# Designing a helical minibinder against FliJ

The target is the flagellar export protein FliJ from Haematobacter, possibly a single domain of it: MKKDVVGLEHLAGLRLDLKLNALRRETEAAETLRSEMRHLADSALLARRDDQRLGESHAVWVRQRLDKLNMELANRLVRIEEARESATRAFGQKDGLSRLAAKDK

The starting design is a 68-residue minibinder: MSSSELAKMVEKIFKKIISEGDKDLAEGFLDAVSFAEDFIKENGDDDDAEKALKVLKSFKEQAKKFIS

Structure prediction before any mutation:
């Protein structure tokens, strides 16, 4: 029994690590996306300052692009919450196996 | 590790807990079953995955009765 519990605990730990890595990747992607959106918004402001006619054409393009990026960001935020819930569940399972391994001395 | 091998590991743990009558260990066993179920659902690409999930569900229900 102890070898089987330790084996399951090891697998649960590896699975938890995968869930934490997935959460990290999605969080980093969202941060990158927010940075891109800030940069894009700034470019529209700077273009208007320099030449209002070209700035207005650029601003239309920027607004359309920002709308698409906002939809992608919303999808990533949903995936972040799902990844967080998955990691929390994986942690609880690993923790339970660790307690079982400790009691089965 | 196949789904069948995983279910057999869980079965060995269940049988020992029942034979010893230790209710404290039975609560930890439910976490073991929950892990095994999730692992098979996420990784089970073999012929035995569905049978293993049925067996694990049976162990889970028996453990709940033992605790209650």
């Amino acid at each position: 029994m102890k070898k089987d519990v330790v084996g399951l605990e090891h697998l649960a730990g590896l699975r938890l690590d995968l869930k934490l890595n997935a959460l990290r990747r999605e969080t980093e992607a969202a941060e990158t996306l927010r940075s891109e959106m800030r940069h894009l918004a700034d470019s529209a402001l700077l273009a208007r300052r320099d030449d209002q006619r070209l700035g207005e054409s650029h601003a239309v393009w920027v607004r359309q692009r920002l709308d698409k990026l906002n939809m992608e960001l919303a999808n990533r935020l949903v995936r972040i919450e799902e990844a967080r819930e998955s990691a929390t569940r994986a942690f609880g399972q690993k923790d339970g196996l660790s307690r079982l391994a400790a009691k089965d001395k | 590790m196949s789904s069948s091998e995983l279910a057999k590991m869980v079965e060995k743990i269940f049988k020992k807990i029942i034979s010893e009558g230790d209710k404290d260990l039975a609560e930890g066993f439910l976490d073991a079953v929950s892990f095994a179920e999730d692992f098979i659902k996420e990784n089970g690409d073999d012929d035995d995955a569905e049978k293993a999930l049925k067996v694990l569900k049976s162990f889970k229900e028996q453990a709940k009765k033992f605790i209650s």

The site on FliJ is almost entirely helical, with one stretch running from Met1 to Lys19 and another from Arg89 to Asp104. Its nonpolar side chains include Val5, Leu8, Leu11, Leu97 and Leu100, and its charged ones include Asp4, Arg15, Lys19, Arg89 and Lys103. The binder meets it mainly through helices 1 and 2.

None of these binders has been made or tested, so all structures and binding effects are predictions. Each trial mutates the baseline, meaning the best design so far.

## Helix 1 and the middle of helix 2

Trial 1 is Ile13Ala in helix 1, where the binder's isoleucine rests against the target's Met1, Asp4 and Val5. The mutation is expected to weaken binding greatly. No reliable bound arrangement emerges, plausibly because a lone methyl group leaves this nonpolar contact unfilled.

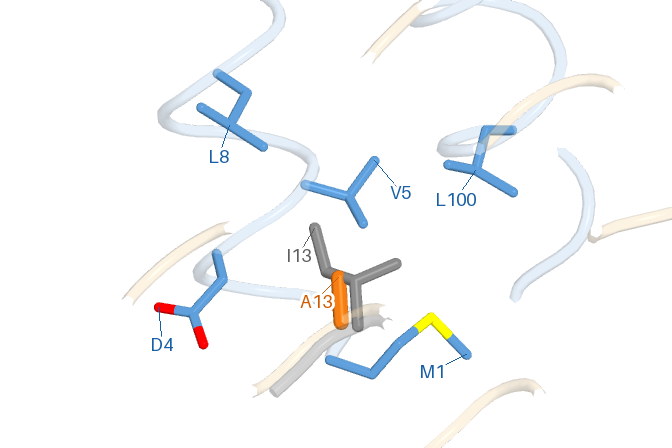
Ile13Ala near the target's Met1, Asp4 and Val5, with the old side chain gray, the new one orange and target residues blue. These views use one predicted model apiece and draw its polar contacts as dashes; the discussion ignores those that don't recur across predictions.

Trial 2 is Ser34Ala in helix 2. The serine hydrogen-bonds to the target's Arg89 and Gln93. Incorporating alanine is predicted to leave affinity about the same, and the baseline stands. Ala34 still touches Gln93 but loses the hydrogen bonds, which suggests that they are worth little more than the bonds to water they replace.

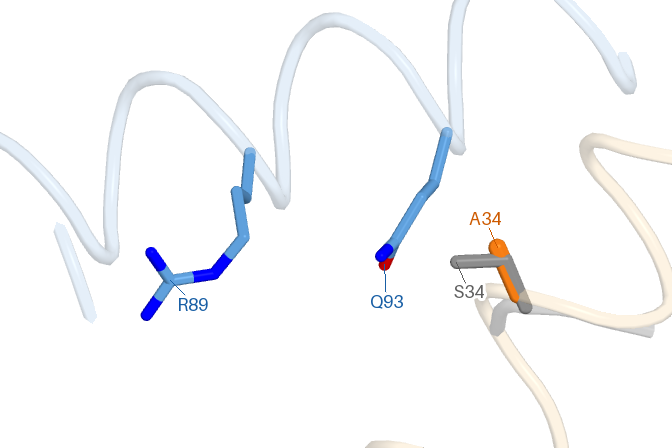
Ser34Ala beside the target's Arg89 and Gln93.

Trial 3, Ala32Phe, enlarges a helix 2 residue that lies against the target's Leu97. With phenylalanine in place, predicted binding falls sharply. The complex cannot be modelled with confidence; probably the ring is too large for the space, despite its nonpolar surroundings.

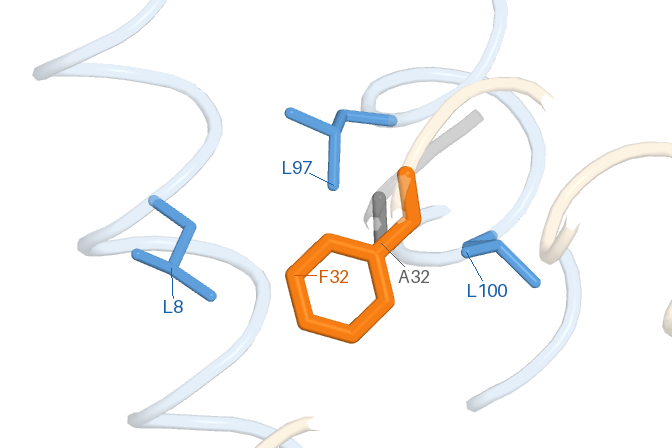
Ala32Phe with the target's Leu8, Leu97 and Leu100.

Trial 4 combines Met9Phe and Ile13Met. The binder's Met9 touches the target's Asp4 and Leu8, while Ile13 covers Met1, Asp4 and Val5. The predicted classification is strongly affinity-reducing. Phe9 adds Val5 to its contacts, but Met13 retains only Met1. Elsewhere, the binder's Leu6 settles against target Leu8, and the binder's Met1 leaves target Leu11. Poorer packing at position 13 would fit trial 1, though either mutation could be responsible.

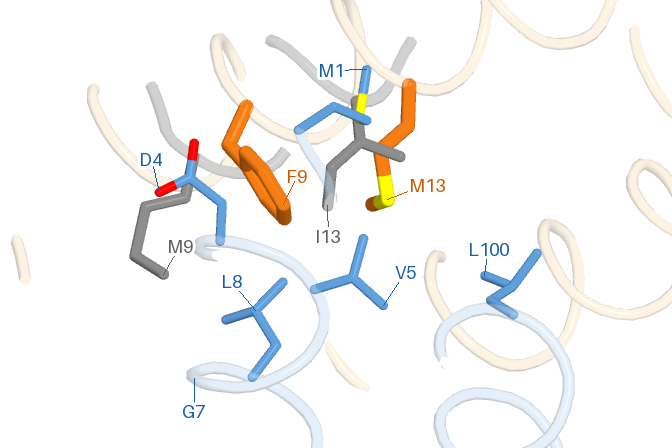
Met9Phe and Ile13Met near the target's Met1, Asp4, Val5 and Leu8.

## Helix 2 and the target's basic patch

Trial 5, Glu42Ala, removes a binder carboxylate that forms salt bridges with the target's Arg15 and Lys19. This is expected to weaken binding severely. The variant finds no dependable placement, suggesting that these ion pairs help anchor the end of helix 2.

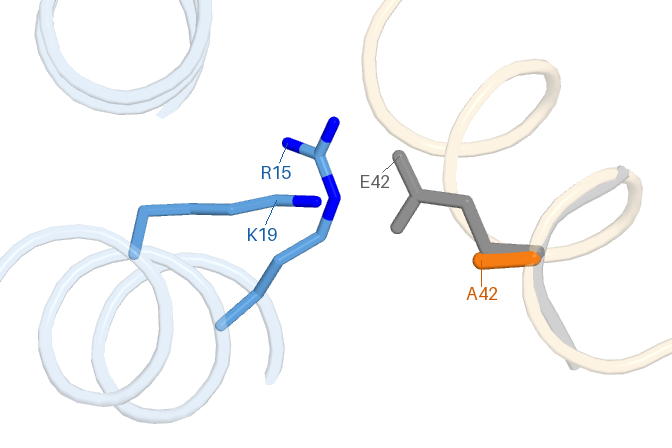
Glu42Ala, overlaid on the baseline's pose, with the target's Arg15 and Lys19.

Trial 6 pairs Met9Phe with Phe35Arg. Met9 touches the target's Asp4 and Leu8, and Phe35 nestles among Leu8, Leu11, Ala12, Arg15, Gln93 and Leu97. Incorporating both is predicted to reduce affinity greatly, and the binder's position becomes uncertain. A positive charge in a largely nonpolar pocket beside Arg15 is a likely cause, but Met9Phe may contribute too.

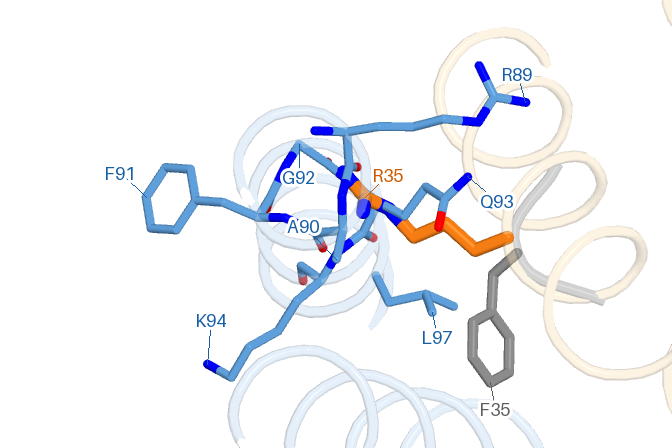
Phe35Arg, overlaid on the baseline's pose, near the target's Arg89, Gln93 and Leu97.

Trial 7 combines Leu25Ile and Asp38Ser. The binder's Leu25 lies against the target's Leu100 and Lys103; Asp38 forms salt bridges with Arg15 and Arg89 and a hydrogen bond with Gln93. With both mutations in place, computed binding falls steeply. No convincing complex forms. Losing the acid between the arginines seems the likelier explanation, although the effects are not separated.

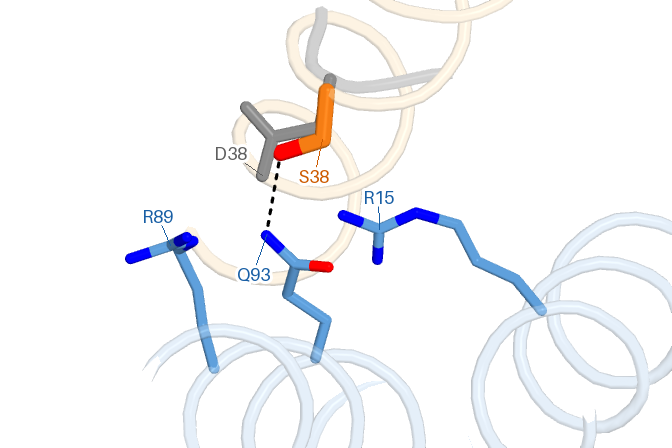
Asp38Ser with the target's Arg15, Arg89 and Gln93.

Trial 8, Phe35Tyr, adds a hydroxyl to the binder ring enclosed by the target's Leu8, Leu11, Ala12, Arg15, Gln93 and Leu97. The mutant is predicted to be strongly affinity-reducing. It has no trustworthy bound structure, perhaps because the pocket offers the hydroxyl neither room nor a well-placed partner.

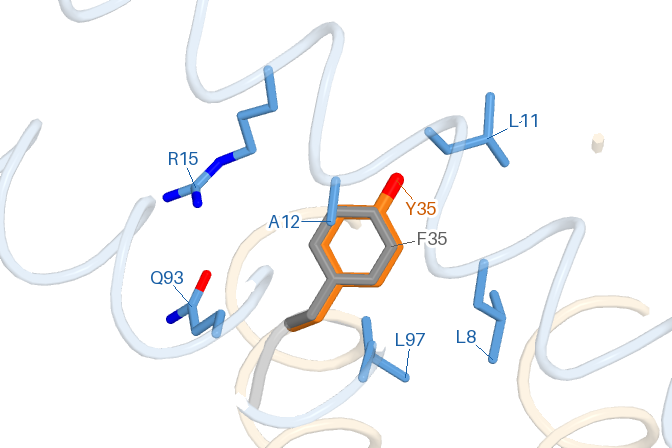
Phe35Tyr among the target's Leu8, Leu11, Ala12, Arg15, Gln93 and Leu97.

## The rim and the nonpolar center

Trial 9 makes Lys12Arg and Leu25Lys. The binder's Lys12 only grazes the target's Asp4, and Leu25 contacts Leu100 and Lys103. The pair is expected to improve binding, and it becomes the baseline. Arg12 forms a salt bridge with Asp4, while Lys25 keeps the leucine's contacts and adds a salt bridge with Asp104. The binder's Asp31 loses its bridge to target Arg99. Long basic side chains seem to suit these acidic edges, but neither mutation can be credited alone.

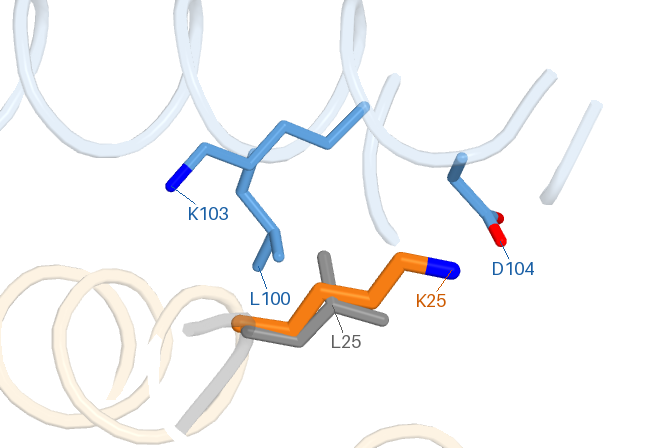
Leu25Lys with the target's Leu100, Lys103 and Asp104.

Trial 10 is Leu6Phe, at a helix 1 residue that just brushes the target's Leu8 and Leu11. Incorporating phenylalanine is predicted to reduce affinity. The ring makes fuller contact with both leucines, yet the binder's Met1 loses Leu11. One contact may simply displace another, though that does not fully explain the decline.

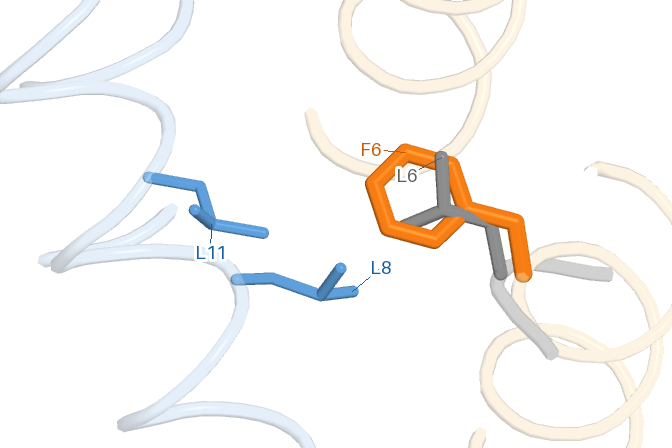
Leu6Phe beside the target's Leu8 and Leu11.

Trial 11 introduces Met9Arg and Ile13Arg. In this baseline, Met9 touches the target's Asp4, Gly7 and Leu8, and Ile13 touches Asp4 and Val5. With both arginines in place, predicted binding drops heavily. The binder has no well-defined position. Although Asp4 is close, this patch probably needs nonpolar cover more than added charge.

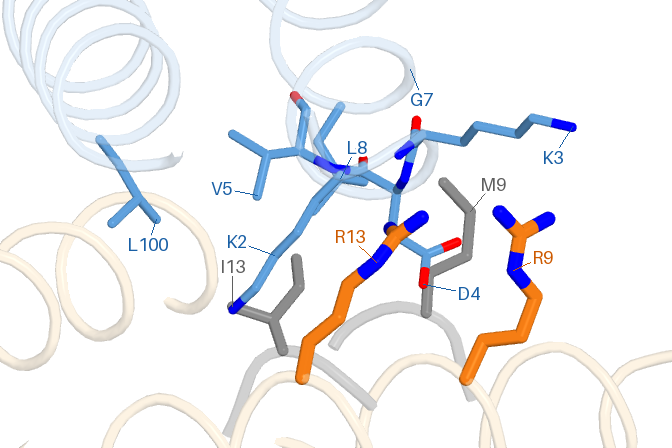
Met9Arg and Ile13Arg, overlaid on the baseline's pose, near the target's Asp4, Val5 and Leu8.

Trial 12, Phe35Ile, returns to the ring surrounded by the target's Leu8, Leu11, Ala12, Arg15, Gln93 and Leu97. Its predicted class is strongly affinity-reducing. Ile35 reaches only Ala12, Gln93 and Leu97, and the binder's Phe39 takes over from its Met1 against target Leu11. Together with the tyrosine result, this suggests that the pocket demands a particular shape as well as nonpolar character.

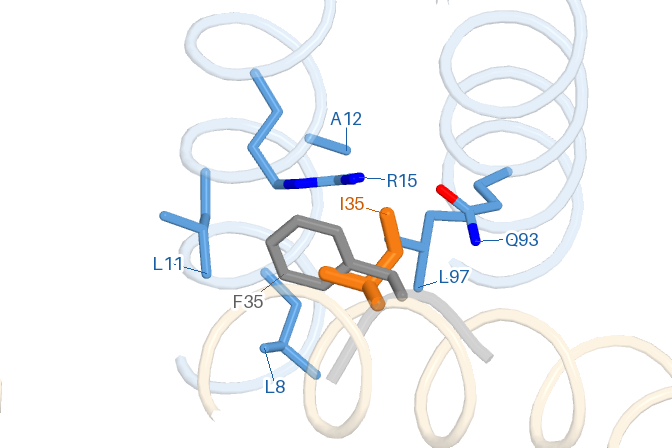
Phe35Ile among the target's Leu8, Leu11, Ala12, Arg15, Gln93 and Leu97.

## Along helix 2

Trial 13 is Gly28Tyr. The binder's glycine makes only glancing contact with the target's Gly96 and Leu100. The mutation is expected to improve binding, and it joins Arg12 and Lys25 in the baseline. Tyr28 lies against Arg99, Leu100 and Lys103. The binder's Asp24 also gains a salt bridge with Lys103, while Phe35 loses touch with target Leu8. The ring probably fills vacant space along the leucine and the hydrocarbon stems of the basic residues, and replacing glycine may also steady the helix.

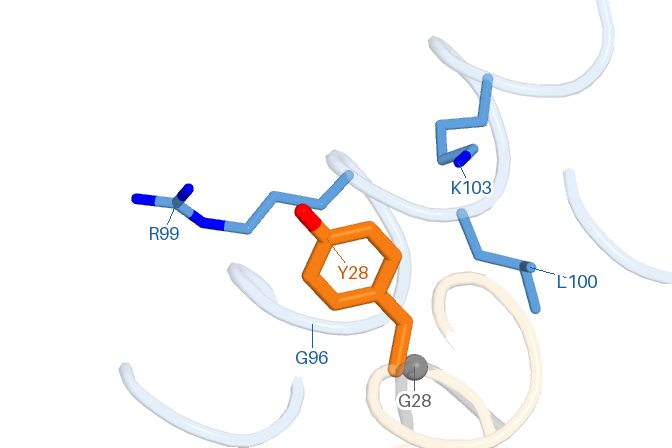
Gly28Tyr with the target's Gly96, Arg99, Leu100 and Lys103.

Trial 14, Glu37Gln, neutralizes a binder residue with no persistent target contact. Incorporating it is predicted to leave affinity essentially unchanged, so it is not kept. Gln37 also stays clear of the target. The binder's Ser34 loses hydrogen bonds to Arg89 and Gln93, which again appear dispensable.

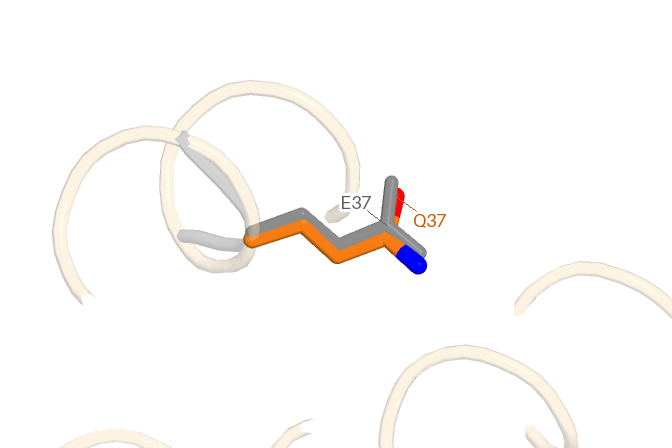
Glu37Gln, with no target residue near enough to draw.

Trial 15 combines Phe29Ile and Glu42Arg. The binder's Phe29 skims the target's Leu100, and Glu42 pairs with Arg15 and Lys19. With these mutations in place, modelled binding falls markedly. Ile29 makes no lasting contact, Arg42 puts a positive charge near Lys19, and the binder's Asp24 loses Lys103. An unfavorable approach of binder Glu20 to target Asp104 also disappears. Given trial 5, the charge reversal probably does much of the harm, but Phe29Ile may share in it.

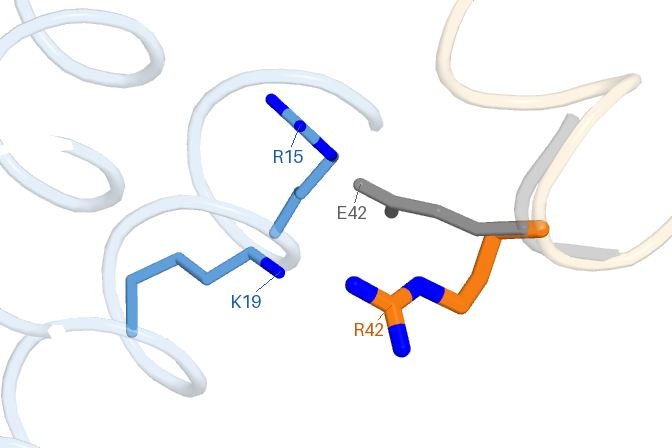
Glu42Arg with the target's Arg15 and Lys19.

Trial 16, Asp31Lys, reverses the charge of a binder residue resting against the target's Gly96. The prediction classes it as roughly affinity-neutral, and the baseline is retained. Lys31 still touches Gly96, while the binder's Asp24 loses some packing against Lys103. With the bridge to Arg99 already gone, charge here seems to matter little.

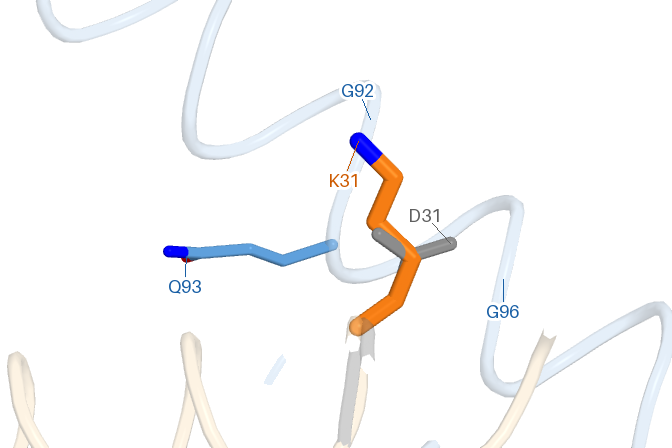
Asp31Lys near the target's Gly92, Gln93 and Gly96.

## What FliJ wants from a binder

The best design carries Lys12Arg, Leu25Lys and Gly28Tyr. It has a confidently modelled interface and is predicted to bind better than the starting design.

Its sequence is: MSSSELAKMVERIFKKIISEGDKDKAEYFLDAVSFAEDFIKENGDDDDAEKALKVLKSFKEQAKKFIS

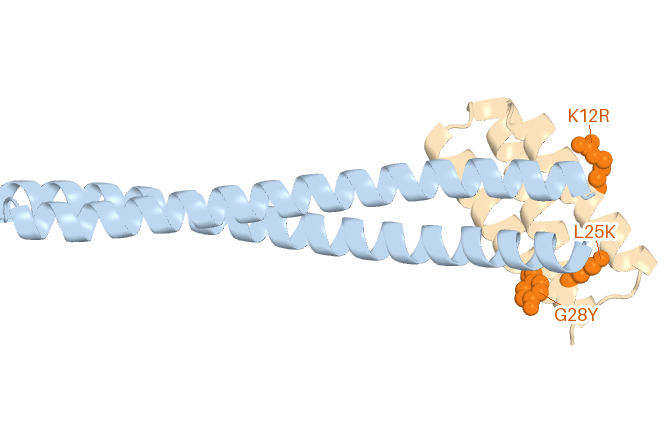
The final complex, with the target pale blue, the binder pale orange and the side chains that differ from the start as orange spheres.

The predictions favor a closely fitted nonpolar center: phenylalanine at binder position 35, a small residue at 32 and isoleucine at 13. Methionine is the safest choice at 9, although it is never mutated alone. Extra bulk is favored at position 28, where tyrosine covers the target's Leu100 and its basic neighbors, but disfavored at 6 and 32.

Around this center, the predictions favor complementary charges. Binder Glu42, and probably Asp38, should stay acidic to meet the target's Arg15, Lys19 and Arg89. Arg12 and Lys25, favored as a pair, meet the target's Asp4 and Asp104. Positions 31, 34 and 37 tolerate the substitutions tried. The changes to avoid are shrinking Ile13, reshaping Phe35, putting charge into the nonpolar contacts and removing the acids that face the basic patch.